Reshaping a nanobody against a Flaviflexus PTS sugar transporter

A histidine, whose ring can both pack and hydrogen-bond, sits beside a stretch of valine-rich strands on our target, a PTS sugar transporter from Flaviflexus. Nearby lie arginines, a lysine and a loop bearing isoleucine and threonine.

The target sequence, possibly one domain of the protein: MEKADSLVAALGGRENITRVEACITRIRVEVNALDPVSEDELKEAGAHGVVVQQNNVVQIVVGPDAEDVAEHMV

The starting nanobody: EVQLQASGGGLVQAGGSLRLSCAASRSISDLLLMGWYRQAPGKQRELVASITIYGDIYYPDSVKGRFAISRDNAENTVYLQMNSLKPEDTAVYYCNTFDNDDRDFWGQGTQVTVSS

Modelled complex:
Amino acid sequence: MEKADSLVAALGGRENITRVEACITRIRVEVNALDPVSEDELKEAGAHGVVVQQNNVVQIVVGPDAEDVAEHMV
Amino acid sequence: EVQLQASGGGLVQAGGSLRLSCAASRSISDLLLMGWYRQAPGKQRELVASITIYGDIYYPDSVKGRFAISRDNAENTVYLQMNSLKPEDTAVYYCNTFDNDDRDFWGQGTQVTVSS
């Protein structure tokens, strides 16, 4: 899934991702480091909103396909 | 815990306007994301507007240019201004946020009915 692959790349690659969870229209991602996370690339990949939290959590609004996208990001 | 109270729905003629309010039980200045959703009979709940703590705003194409989300931190309220309303906008409208423990909180819905 191209959308999922683009989001993974914007999060610093699969090796930077430790957990992915979906809730309705939002994907919650835990990462090892925030430095490689690019908000601009997330928006280009289809994110409608991005919130970067200091506890290494990134919240991504993707829309009604959030669960399907999240399944392909793992 | 956050309690949300959505209000401002009603019956309106096509082309008309309504302003929905979502009042929060605590300060919204620390809430990372707030959104407005709608659900029409027989359809899935869909996002119609969101605003992040940073002020980033999203609208789907179906409402872009007609709906406007805003926040008033002094009033602990998020608004949805709906202009140029169409019968297709008829739905129950809900507001949503989440806390630091990733628990989603939903307001009670407010009915919007647009007649032709």

All structures and binding outcomes here are computational estimates, and none has been measured. Numbering runs sequentially along each chain, without an antibody scheme. Residues belong to the binder unless marked as the target's.

In the starting model, our first running best, Leu32, Leu33 and Thr52 cover target valines, and Tyr58 rests on target His48. Phe98 lies against target Arg26 and Gln59, while Asp56, Asp102 and Asp104 form salt bridges with target Lys43, Arg28 and Arg26, respectively.

1. What happens with L33M in CDR1 and Y54V and Y58F in CDR2? Predicted affinity hardly moves, and the running best stays. Met33 keeps target Val61 and adds Gly49, while Val54 loses tyrosine's hydrogen bond to the target's Val52 backbone, and the pose shifts. Phe58 still meets target His48, suggesting that this contact needs no hydroxyl.

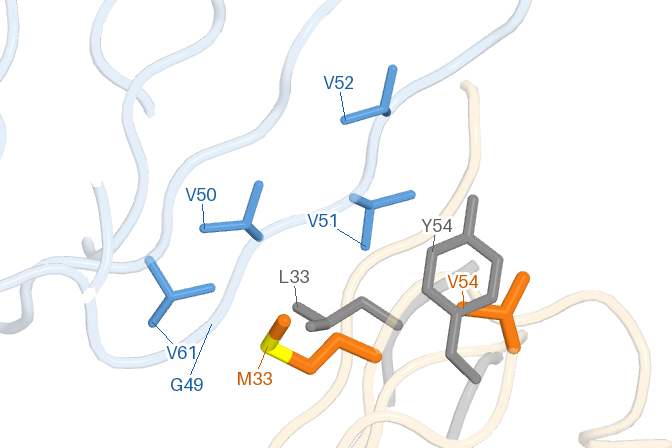
L33M and Y54V are shown with old side chains in gray, new ones in orange, and target residues, including Gly49, Val52 and Val61, in blue. Here and below, any dashes link polar atoms that lie close in one sampled model; some don't hold up in repeat predictions, and the text doesn't count them.

2. How does a variant fare with one swap in each CDR, L32I, Y58N and D104Y? It comes out behind in the prediction. It cannot be placed reliably, so its contacts are unknown. Branching closer to the backbone at 32 might disturb packing on target Val51 and Gln53, and Tyr104 lacks the charge that paired with target Arg26.

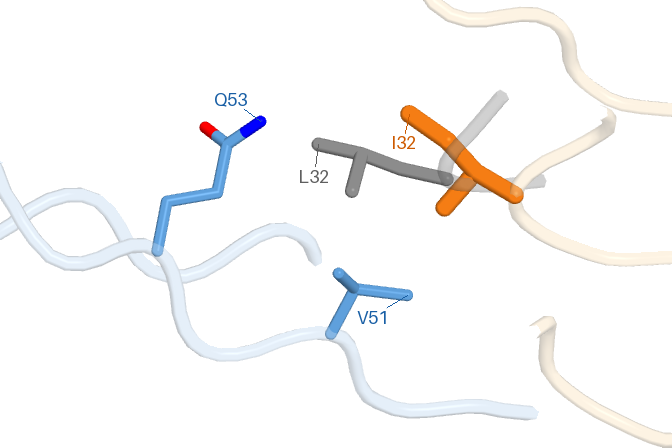
L32I is shown beside target Val51 and Gln53.

3. Suppose two rings give way, through Y54N in CDR2 and F98I in CDR3? The prediction is about level. Asn54 hydrogen-bonds to the target backbone at Val50 instead of Val52. Ile98 keeps target Arg26 but leaves Gln59, framework Tyr37 loses target Thr25, and Tyr58 gains target Gly63. These exchanges may roughly cancel.

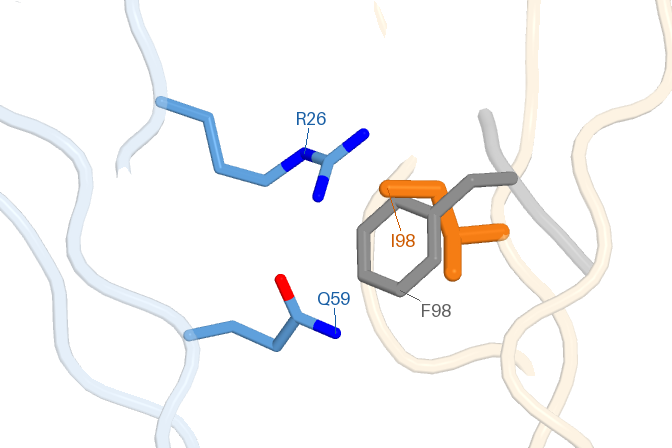
F98I appears with target Arg26 and Gln59.

4. What follows from Y58T and D104W? The pair is predicted to diminish binding. Threonine replaces the ring on target His48, and a bulky, neutral indole replaces the salt bridge partner of target Arg26. Without a dependable model of the complex, neither swap can be singled out.

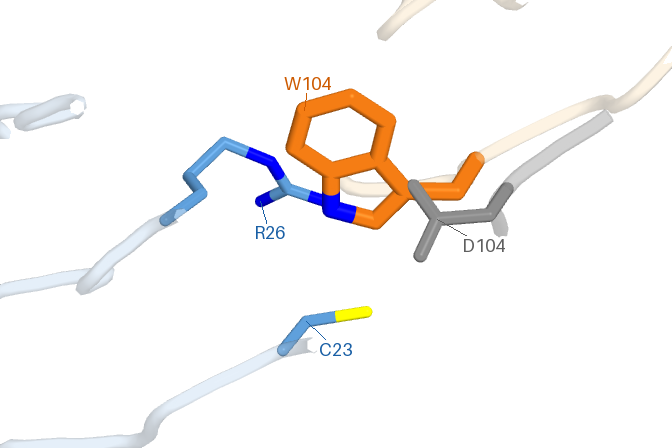
D104W is laid onto the earlier design's pose near target Cys23 and Arg26.

5. And Y58Q together with F98W? Predicted affinity decreases, and the binder's placement is uncertain. Tryptophan may be too large for the space phenylalanine fills against target Arg26 and Gln59, though flexible glutamine at 58 could also contribute.

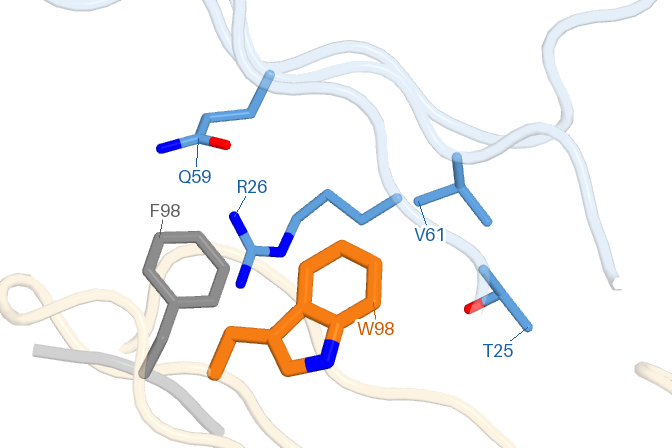
F98W is drawn among target Thr25, Arg26, Gln59 and Val61.

6. What do D56Q and Y58F do within CDR2? They leave predicted binding much as it was. Gln56 trades the salt bridge with target Lys43 for a hydrogen bond to the target's Val50 backbone, so that bridge seems replaceable. Phe58 stays on target His48. Elsewhere, Asp102 pairs with target Arg26 but also approaches the like charge of target Glu21.

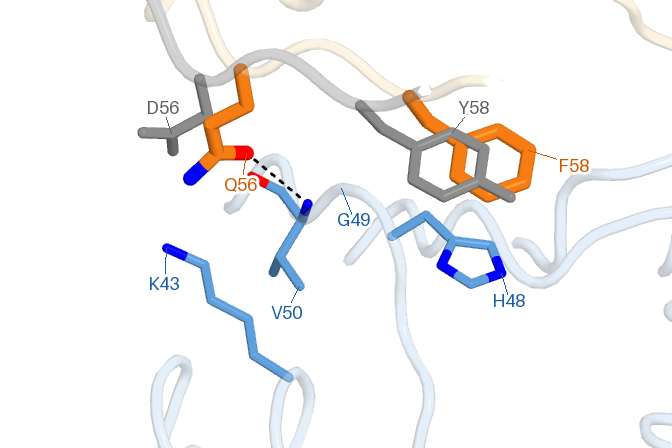
D56Q and Y58F appear with target Lys43, His48, Gly49 and Val50.

7. Where do L33F and Y58T leave the design? It is roughly even in the prediction. Phe33 keeps target Val61, while Thr58 both touches target His48 and hydrogen-bonds to its backbone, so a ring at 58 appears optional. Framework Gln44 and Leu47 reach target Pro64 and His48, respectively, gains perhaps offset as Asp56 nears target Glu39.

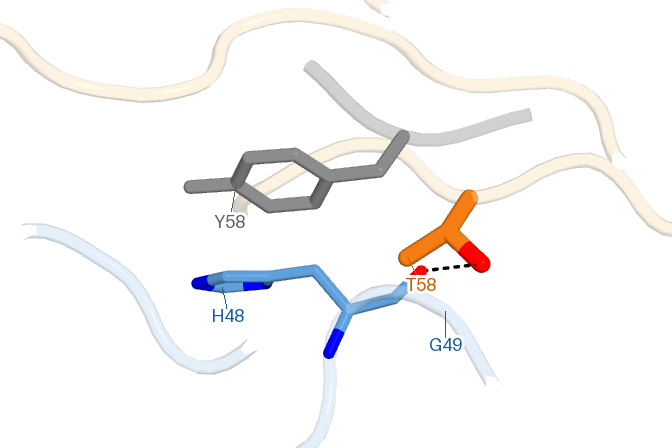
Y58T is shown next to target His48 and Gly49.

8. What if CDR3 takes F98L and D104T? Computed affinity is essentially unchanged. Leucine preserves the packing on target Arg26 and Gln59, suggesting that an aliphatic chain suffices. Thr104 only grazes target Arg26, and Tyr37 loses its packing on target Thr25, so the original salt bridge at 104 looks dispensable here.

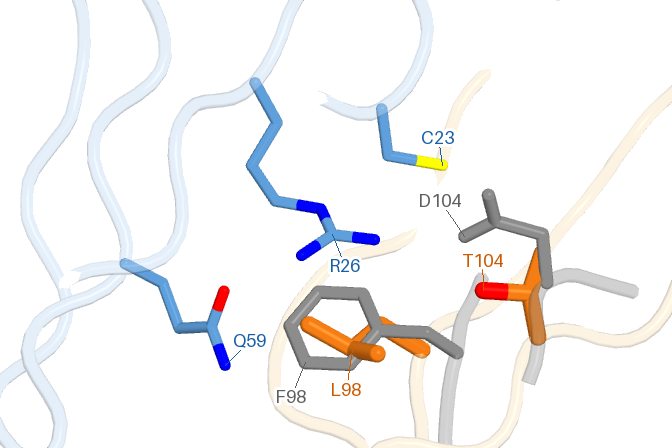
F98L and D104T are drawn with target Cys23, Arg26 and Gln59.

9. How do L32N, T52Q and Y58M play out? This variant falls behind in the prediction, with no trustworthy pose. Leu32 and Thr52 both lay against target Val51, and polar amides may be poor partners for that greasy side chain. Methionine's share in the result cannot be separated.

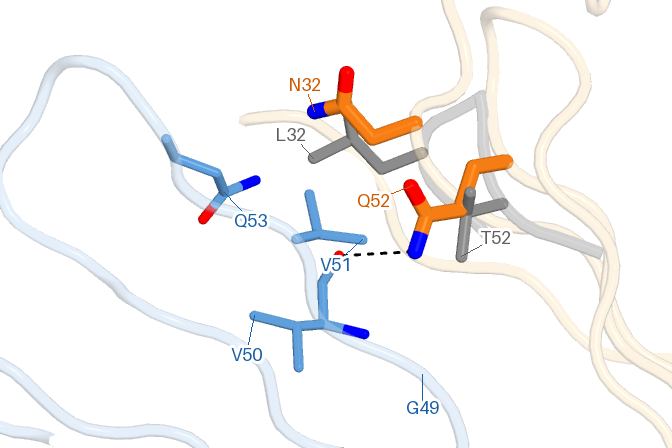
L32N and T52Q appear beside target Gly49, Val50, Val51 and Gln53.

10. What comes of two tryptophans, L32W and F98W? Modelled affinity decreases. No clear arrangement emerges, but Leu32 already lay against target Val51 and Gln53, and Phe98 against target Arg26 and Gln59, so crowding is plausible. Both variants carrying Trp98 have lost ground, though neither isolates it.

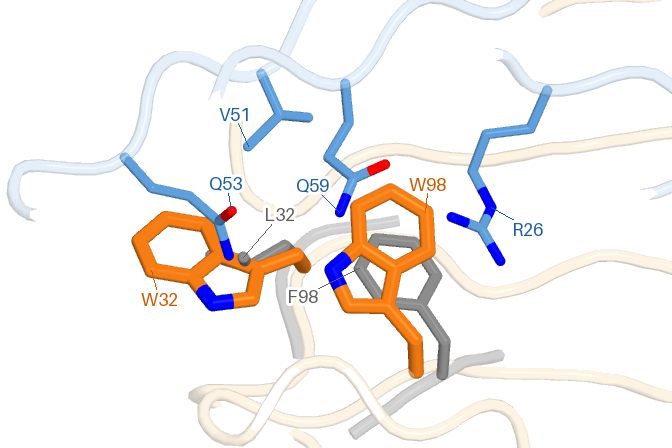
F98W and L32W are shown with target Arg26, Val51, Gln53 and Gln59.

11. How does the design respond to T52K and D56E in CDR2? The swaps are predicted to diminish binding. Lysine brings a charge to where threonine touched target Val51, and glutamate lengthens the partner of target Lys43. Either might fit poorly, but the complex is too uncertain to say.

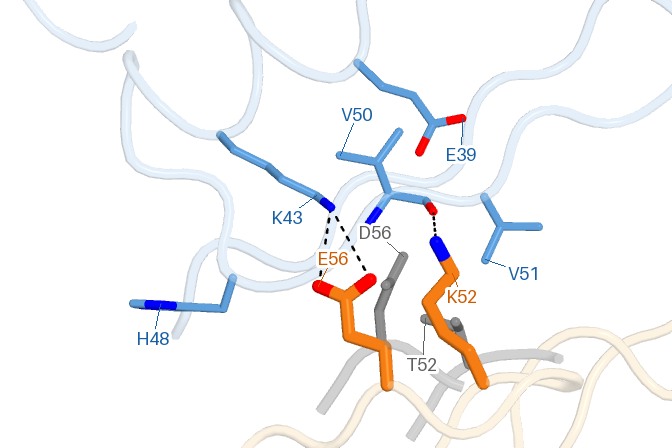
T52K and D56E appear near target Glu39, Lys43, His48 and Val51.

12. What about N100D, D101Y and R103E in CDR3? The prediction scarcely changes. None of these positions holds a steady target contact before or after. Tyr37 lets go of target Thr25, and Asp56 of target Lys43, and the contacts do not explain why this costs so little.

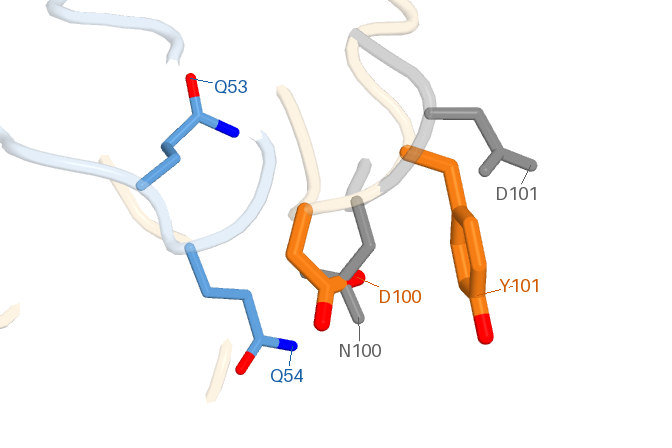
D101Y and N100D are shown near target Gln53 and Gln54, with the old binder laid onto the new pose.

13. What is the effect of Y58N with D102E in CDR3? Predicted binding is about the same, although the pose is unreliable. Glutamate retains the charge with which Asp102 engaged target Arg28, but we cannot tell whether that bridge survives. The starting nanobody remains the running best.

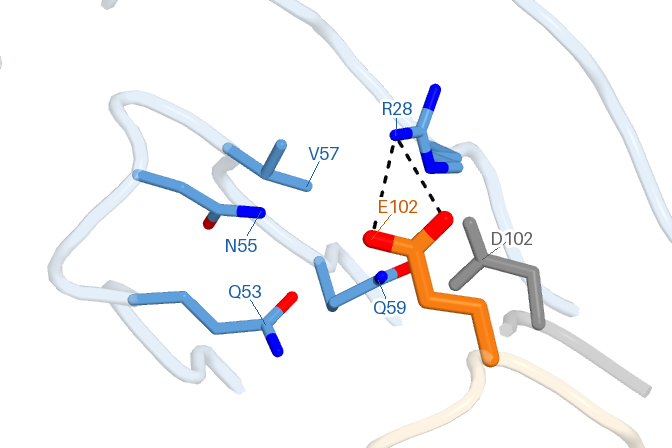
D102E is drawn with target residues including Arg28, Gln53 and Gln59.

14. What do L33Y, D102Y and D104E bring? The variant comes out ahead in the prediction and becomes the running best. In a shifted pose, Tyr33 keeps target Val61. Tyr102 gives up the salt bridge and the bond to target Gln59, instead lying against target Glu21 and Arg28 and hydrogen-bonding to target Arg19. Glu104 leaves target Arg26 for the target's Ile24 and Thr25, bonding to their backbones and the threonine hydroxyl. Its extra methylene plausibly supplies the reach, though the three swaps share the credit. Leu47 also gains target His48, and Phe98 target Val61, while Leu32 loses target Gln53.

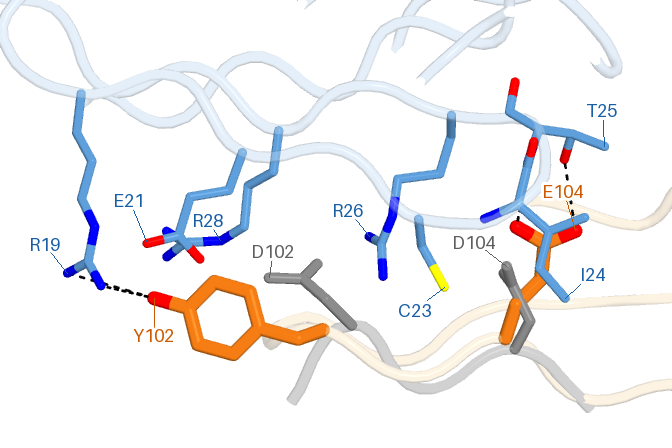
D102Y and D104E appear with target Arg19, Glu21, Ile24, Thr25, Arg26 and Arg28, with the old binder laid onto the new pose.

15. On this background, what happens with Y58V and F98I? Predicted affinity increases greatly, and both swaps are carried forward. Val58 touches target Lys43 as well as His48, while Ile98 retains only target Arg26. The pose shifts again: Tyr33 spreads onto target His48 and Gly49, and Tyr37 hydrogen-bonds to that histidine. Some packing is lost, as is Asp56's salt bridge. Smaller side chains may let the binder settle around the histidine. Since F98I brought no gain alongside Y54N, any benefit from it probably depends on its surroundings.

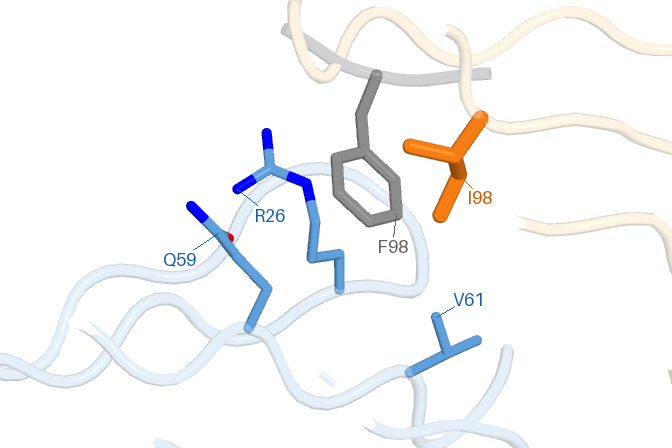
F98I is shown against target Arg26, Gln59 and Val61.

16. How do Y33I in CDR1 and E104M in CDR3 compare? They come out far behind in the prediction and are dropped. The new pose is unresolved, but isoleucine lacks the broad ring that spanned target His48, Gly49 and Val61, and methionine cannot reproduce glutamate's hydrogen bonds to target Thr25. Either loss, or both, could explain the fall.

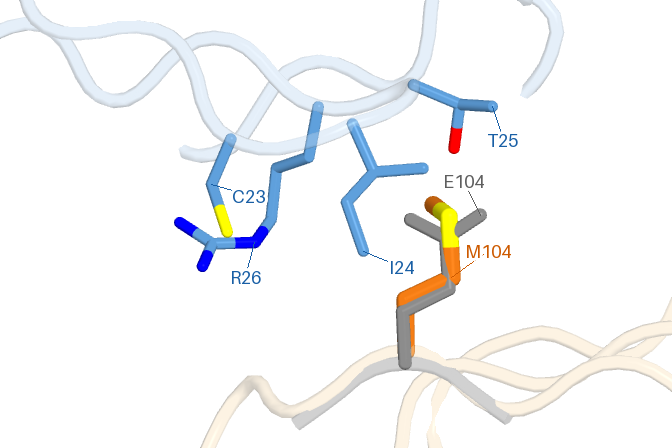
E104M is laid onto the earlier design's pose beside target Cys23, Ile24, Thr25 and Arg26.

17. What of S29A and L31F in CDR1, with D101Y in CDR3? Predicted affinity holds steady, and the running best stands. Neither the old nor the new side chains engage the target consistently, which probably explains the indifference.

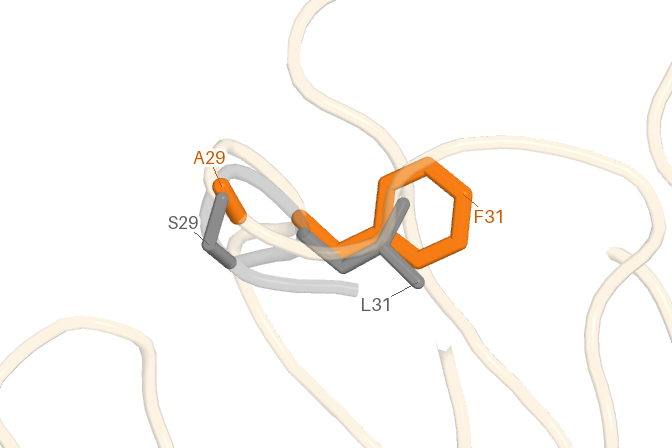
S29A and L31F are shown with no target residue close enough to draw.

18. Where do L32A in CDR1 and I57T in CDR2 lead? They are predicted to boost binding, and both are kept. Ala32 only brushes target Val51, as leucine did by this stage, and Thr57 makes faint new contact with target Lys43. Tyr102 gains packing on target Arg26 and loses a hydrogen bond to target Gln53. Such small local changes do not clearly explain the gain.

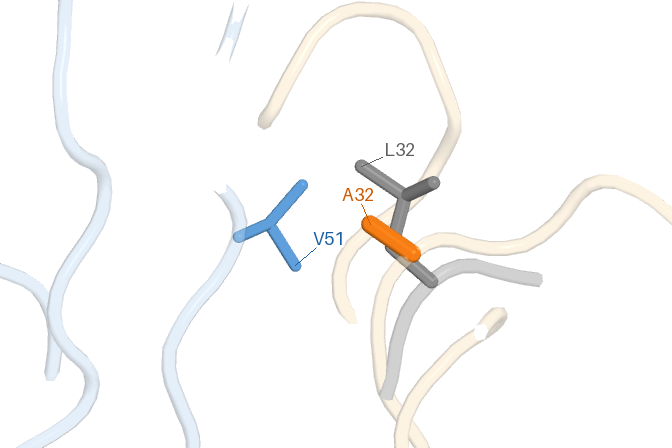
L32A appears beside target Val51.

This last variant is the overall best, far ahead of the start in the prediction and with a confidently modelled interface. It carries L32A, L33Y, I57T, Y58V, F98I, D102Y and D104E.

Its sequence: EVQLQASGGGLVQAGGSLRLSCAASRSISDLAYMGWYRQAPGKQRELVASITIYGDTVYPDSVKGRFAISRDNAENTVYLQMNSLKPEDTAVYYCNTIDNDYREFWGQGTQVTVSS

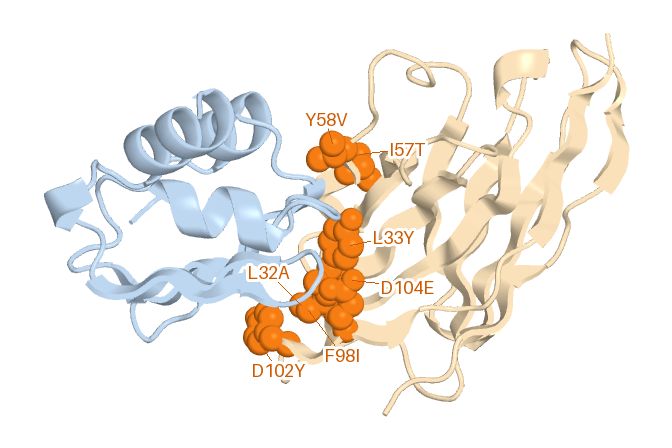
The whole final complex has the target in pale blue and the binder in pale orange, with side chains that differ from the start as orange spheres.

So what does this target want? The predictions favor surrounding its His48 with hydrogen bonds from Tyr37 and Ser50 and packing from a broad Tyr33, Leu47 and a compact Val58. Thr52 and Tyr54 continue along the target strand from Gly49 to Val52. In CDR3, they favor a moderately sized hydrophobe at 98 against target Arg26 and Val61, a tyrosine at 102 across target Arg26, Val51, Gln53 and Gln59, and a glutamate at 104 that reaches target Thr25. Packing and hydrogen bonds take the place of the starting salt bridges.

The predictions disfavor variants with tryptophan at 32, 98 or 104, long polar or charged side chains at 52, and above all the joint loss of Tyr33 and Glu104. Because the swaps always came in groups, these preferences describe combinations, and a side chain is best judged together with its neighbors.